Side-chain requirements of a minibinder against a bacterial peroxiredoxin

The starting design is a helical minibinder of 89 residues that sits across a loop-rich surface of a bacterial thioredoxin-dependent peroxiredoxin, an enzyme that reduces peroxides. All structures and binding outcomes described here are computed, not measured.

Target sequence: MLPGVTSTSNGLPQAGEPAPKFTLPSTEGGDVSLDDFKGKQAVVLYFYPRDDTPGCTAEACSFRDLRAVFREHGAEILGVSTDSIRSHKKFQEKYGLTFPLLADTDHAVAEQYGVWQQRKFMGREFMGVARTTFVIGKDGKIKAVFPNVKVEGHADKVLEALRD

Starting design: EDYTEEEIDAGMANPKLLKENEDYMNYLEGLSDRYVMYELGDYLPIAVVRGYLIFFRKYNAKHPSKKLERLIRVTERILADMEREARLQ

Folding the sequences together gives this model.
Amino acid sequence: MLPGVTSTSNGLPQAGEPAPKFTLPSTEGGDVSLDDFKGKQAVVLYFYPRDDTPGCTAEACSFRDLRAVFREHGAEILGVSTDSIRSHKKFQEKYGLTFPLLADTDHAVAEQYGVWQQRKFMGREFMGVARTTFVIGKDGKIKAVFPNVKVEGHADKVLEALRD
Amino acid sequence: EDYTEEEIDAGMANPKLLKENEDYMNYLEGLSDRYVMYELGDYLPIAVVRGYLIFFRKYNAKHPSKKLERLIRVTERILADMEREARLQ
């Protein structure tokens, strides 16, 4: 838990639990539902704070670089933030990102996953997405949870978790 | 939107708020420059980063520290980047 930040991660879905269902607009066109992958692919669902910021860019590029390997292991990568589809498409174009980005503009999915967290400074409150990754199996159950992600090396750790 | 210096002074005079922000300052001081830039640049609205800079400077004036001087420099760097990006929009 970060000092000076009053957010908590106690509401995170845990490994072995069913992943909360969602349907979100996608940069691929139309909506993507978690159920689209059930029985077919594992899903690396990663939540990030904001498009086109230093750490979020480094994280997205790491997943981009490993996407083919994730797919060889039966997994698709989905990135989620509260940014609009228009912002997501600019982010993809700028950095050559090839996997879908999902727009959680009302933060409802971030809330369901326990990653919509409060921060405070000098008595003012503001909300944001905590950098968190969920590995969801083909059965729709969470296989691994990575809270409070440190960007460097993260995509490789997620791949290791996917390999079992 | 932006924090005033008076608002920061009031927060620093409040023991609970001061402690919370000292804890966060200490956390940031323990990170590499790169991770400070990630923390401030990824998560915080630009107005909040400006507010932290005011807080860090006032705190350093009262309790001089080389660690905090470094944190101030890193905060100035990411804020300059954030301000440049805001002008390009």

The binder's third helix places D42 against target T53, G55, C56 and R131, with Y38 and Y43 on either side. Its amino terminus and first, second and fourth helices gather around target F121 and M122, while binder R34 and Y35 reach the target loop running from K150 to E152.

(1) The model predicts that Y3E/D42M greatly weakens the interface, and the starting design is kept. Binder Y3 originally rests against target F121, M122 and R124, while D42 forms a salt bridge with target R131 and hydrogen bonds with T53 and the backbone of G55 and C56. Methionine cannot reproduce that polar network, but the variant cannot be placed reliably on the target, and neither mutation can be blamed alone.

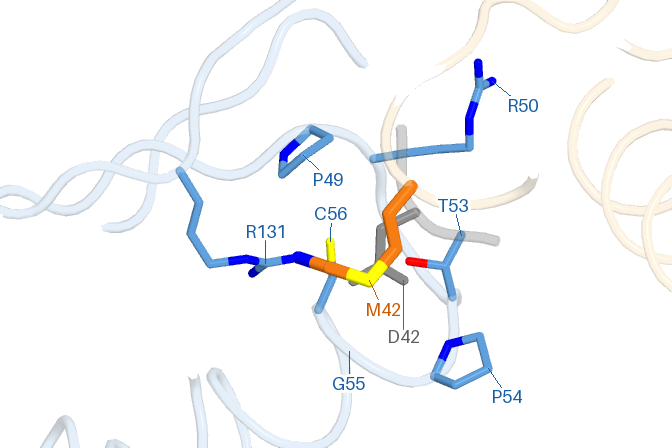
Binder D42M beside target P49, R50, T53 to C56 and R131, with the old side chain gray, the new one orange and target residues blue. In every panel, a dashed line is a polar contact in that particular model; some don't hold up in repeat predictions, and the text doesn't count them.

(2) For E1T/Y3E, the computed verdict is destabilizing for binding, and the pair is dropped. Neither new residue keeps a steady hold on the target. The backbone hydrogen bonds from binder positions 1 and 2 to target R124 disappear, as do the tyrosine's contacts and some nearby packing against F121 and M122, suggesting that the amino-terminal segment loosens.

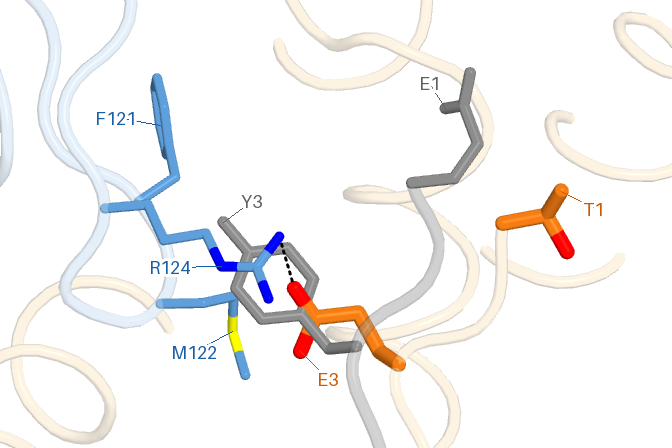
Binder Y3E and E1T beside target F121, M122 and R124.

(3) With Y35E, the binder is predicted to bind more strongly than the starting design, and becomes the best design so far. The tyrosine lies against target K150 and E152 and hydrogen bonds to the latter's backbone, whereas the glutamate forms a salt bridge with K150. Charge pairing plausibly explains the gain, perhaps helped by a new bridge between binder E85 and target K94.

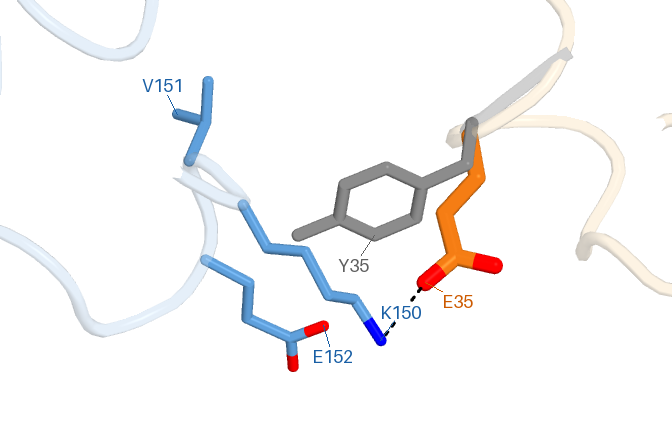
Binder Y35E beside target K150, V151 and E152.

(4) The next mutation is D42N, under which predicted binding worsens sharply, so aspartate stays. Asparagine retains hydrogen bonds to target T53 and the G55 backbone but loses the C56 backbone bond and the R131 salt bridge. Binder E39 and G41 also release target R119 and R50, respectively. Because the two side chains are so similar in size, the site appears to need the negative charge.

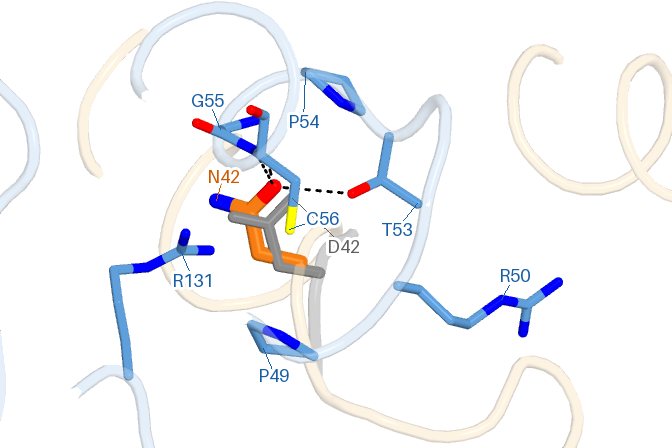
Binder D42N beside target P49, R50, T53 to C56 and R131.

(5) For the binder carrying V48F/M82W, modelled association is disfavored relative to the best design so far, and both mutations are discarded. Like valine, F48 touches target F121 and F126, and it also reaches R124. Position 82 only grazes target R50 in either form. Binder L17 and D42 lose packing against target G123 and P49, so the added bulk may disturb the fit elsewhere.

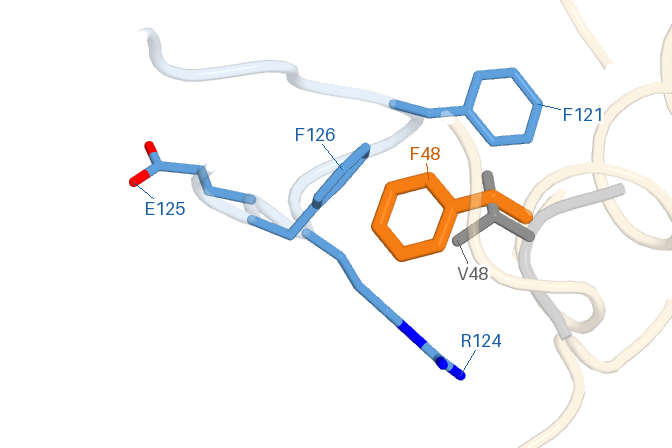
Binder V48F beside target F121, R124, E125 and F126.

(6) What L31D/G51A produces is tighter predicted binding, and both mutations are carried forward. Where leucine has no lasting contact, D31 forms a salt bridge with target K150, which also gains a hydrogen bond from binder Y27. A51 settles against target M122, whereas glycine merely brushes F121. Some amino-terminal contacts are lost, but the new charge pair, the added methyl group or both may outweigh them.

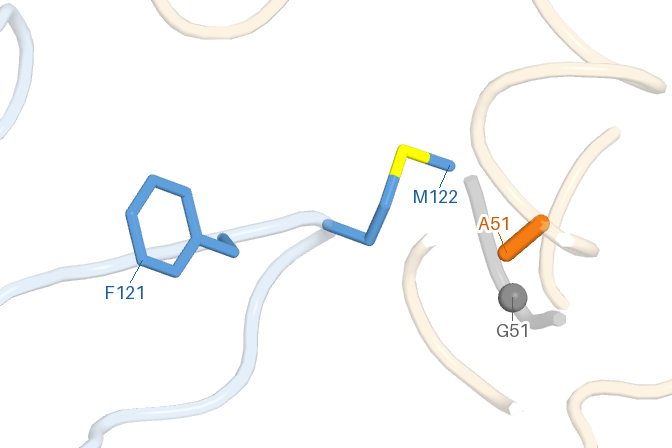
Binder G51A beside target F121 and M122.

(7) According to the model, D31F/A51G weakens the interface, so D31 and A51 remain. Phenylalanine gives up the salt bridge and scarcely reaches target K150, while the return to glycine removes packing against target M122. Both features gained in the previous round vanish together, leaving their separate contributions unresolved.

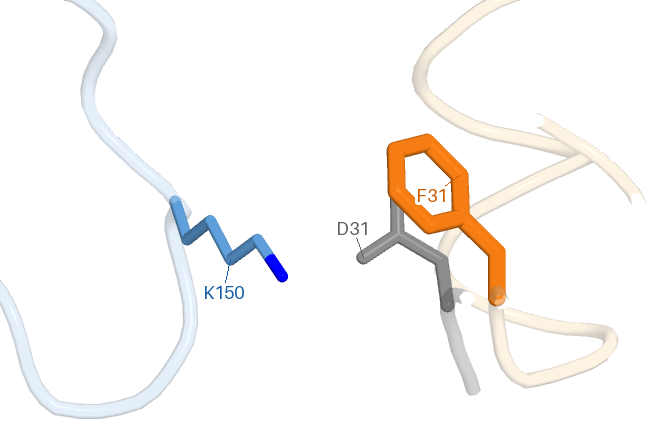
Binder D31F beside target K150.

(8) The pair G11L/L17E is computed to stabilize binding and joins the best design so far. L11 lays a nonpolar side chain against target M122, which glycine does not reach, and E17 exchanges a glancing contact with target G123 for a salt bridge with K120. Binder N21 also gains a hydrogen bond to the M122 backbone. Each mutation suits its partner chemically, and either could offset the packing lost elsewhere.

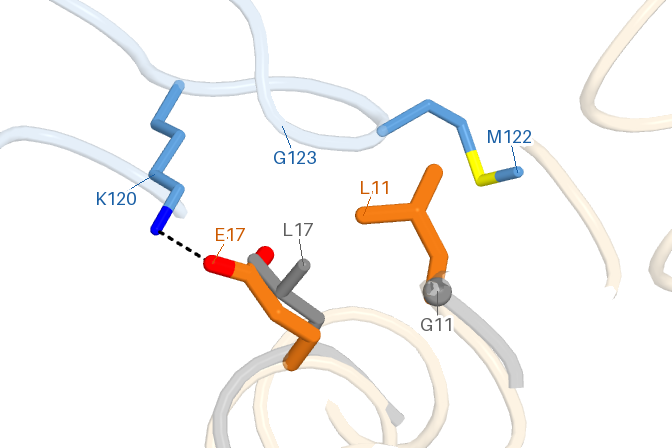
Binder L17E and G11L beside target K120, M122 and G123.

(9) The Y24V/Y38T variant is expected to bind far more weakly than the best design so far and is set aside. Binder Y24 covers target P3 and F121, but valine holds neither. Y38 spans target P54, G55, A58 and V151, while threonine only skims P54. The binder also shifts on the target, suggesting that one or both rings help to seat it.

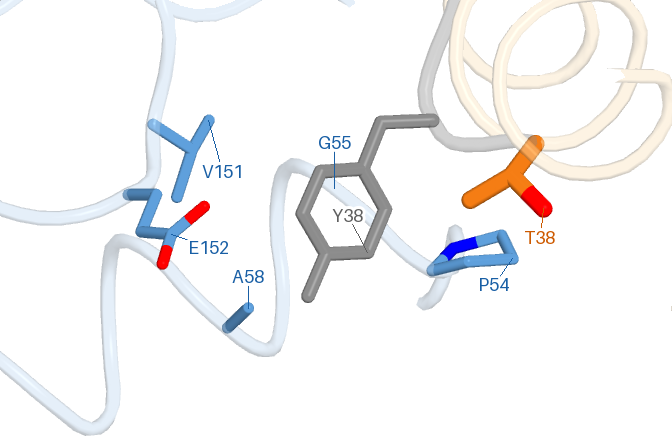
Binder Y38T beside target P54, G55, A58, V151 and E152.

(10) In the case of Y43F, predicted binding holds, and the best design so far is unchanged. The ring still meets target P49, although removing the hydroxyl eliminates a hydrogen bond to the backbone of target R131. That bond seems to contribute little.

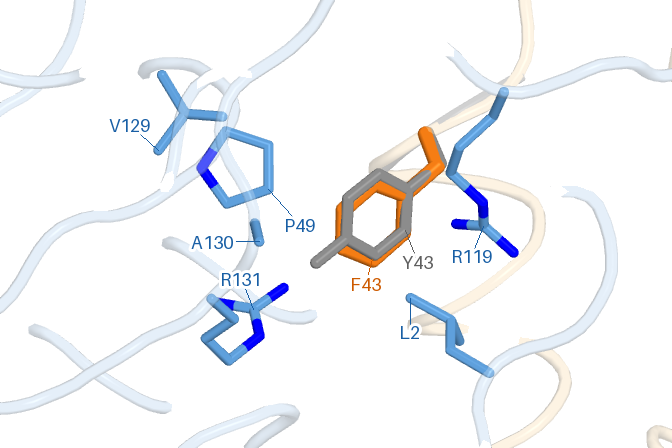
Binder Y43F beside target L2, P49, R119 and V129 to R131.

(11) With Y38W, modelled association is on par with the best design so far, which keeps its tyrosine. Tryptophan covers the same target patch and extends to E152, while binder G41 loses its backbone hydrogen bond to target R50. The site apparently accommodates a larger ring without rewarding it.

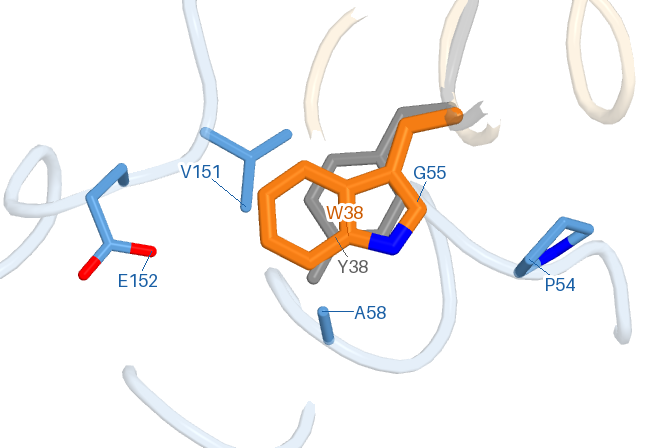
Binder Y38W beside target P54, G55, A58, V151 and E152.

(12) E20D yields essentially unaltered predicted binding and is not adopted. The shorter aspartate no longer lies along target K120 but preserves the salt bridge, and binder Y3 gains a hydrogen bond to target R124. Either acidic side chain seems adequate here.

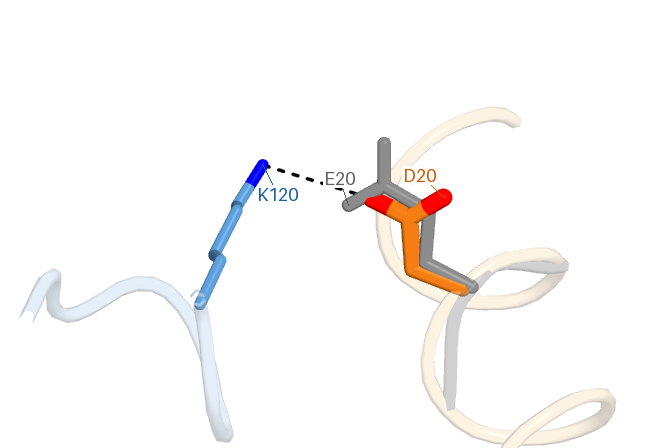
Binder E20D beside target K120.

(13) The model indicates that L11V/P45L severely weakens the interface, and neither mutation is kept. Beforehand, binder L11 contacts target M122 and binder P45 contacts target F126. The variant has no dependable pose, so its contacts cannot explain the result. Valine is less favorable in a helix than leucine, and losing proline may relax the loop after the third helix, but both explanations are conjecture.

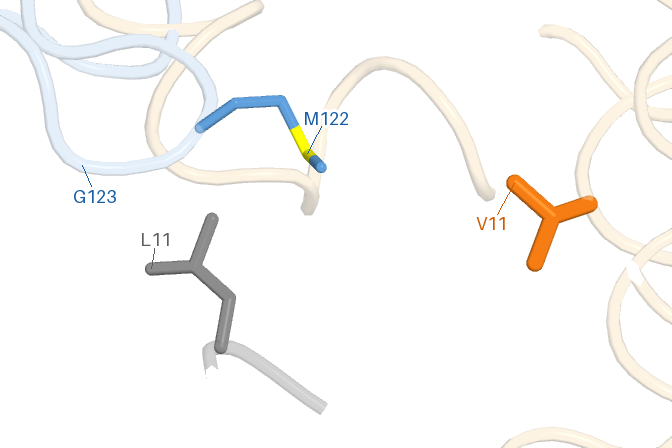
Binder L11V, laid onto the earlier design's pose, beside target M122 and G123.

(14) For Y38F/Y43F, the computed verdict is neutral for binding, and the tyrosines stay. F38 retains the packing against target P54, G55, A58 and V151, while F43 keeps P49 and again forgoes the R131 backbone bond. Both hydroxyl groups therefore appear dispensable.

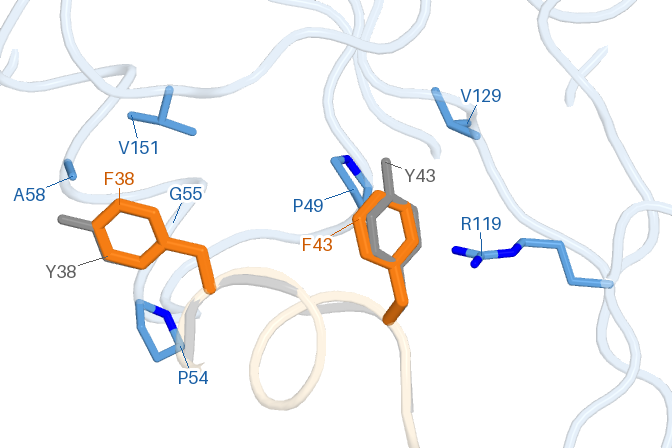
Binder Y38F and Y43F beside target P49, P54, G55, A58, R119, V129 and V151.

(15) The L11V/E35I binder is predicted to bind far more weakly than the best design so far and is not retained. V11 still touches target M122. Binder E35, which by now lies against target K150 and hydrogen bonds to the backbone of V151 and E152 despite the latter's like charge, gives way to an isoleucine with no stable contact. Losing these polar interactions is a plausible cause, although L11V occurs in both this round and round 13 and may share responsibility.

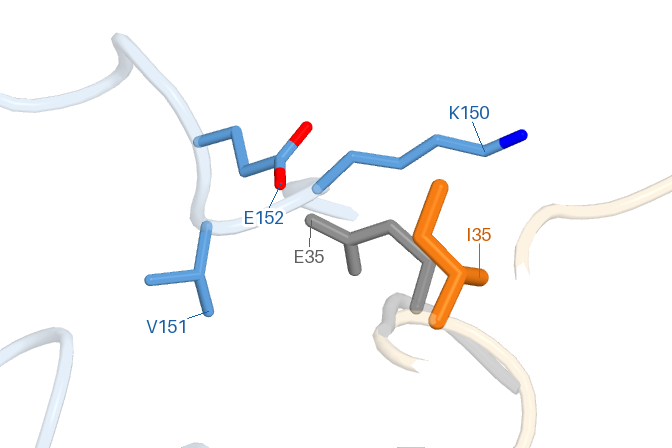
Binder E35I beside target K150, V151 and E152.

The best design overall is that of round 8, carrying G11L/L17E/L31D/Y35E/G51A. Its interface is modelled with confidence, and its predicted binding is far better than that of the starting design.

Final design: EDYTEEEIDALMANPKELKENEDYMNYLEGDSDREVMYELGDYLPIAVVRAYLIFFRKYNAKHPSKKLERLIRVTERILADMEREARLQ

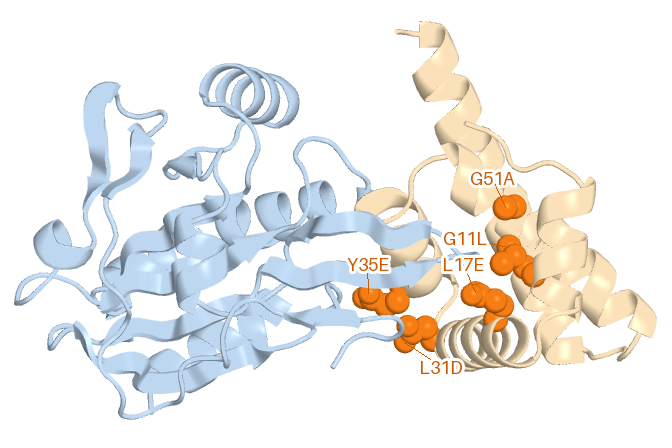
The whole final complex, with the target pale blue, the binder pale orange and side chains that differ from the start shown as orange spheres.

Against this target, the predictions favor an aspartate at binder position 42, where it engages target T53, G55, C56 and R131. They also favor acidic residues facing the target's lysines: at positions 31 and 35 near K150, and at 17 and 20 near K120. Around target F121 and M122, the preferred designs offer nonpolar packing from Y3, L11, Y24, V48 and A51. Of the adopted mutations, only Y35E is supported in isolation. Aromatic rings suit positions 38 and 43, with or without a hydroxyl. The predictions argue against neutralizing position 42 and, on the evidence of paired mutations, against glutamate at 3, small side chains at 24 and 38, nonpolar residues at 31 and 35, extra bulk at 48 and 82, and valine at 11 or leucine at 45.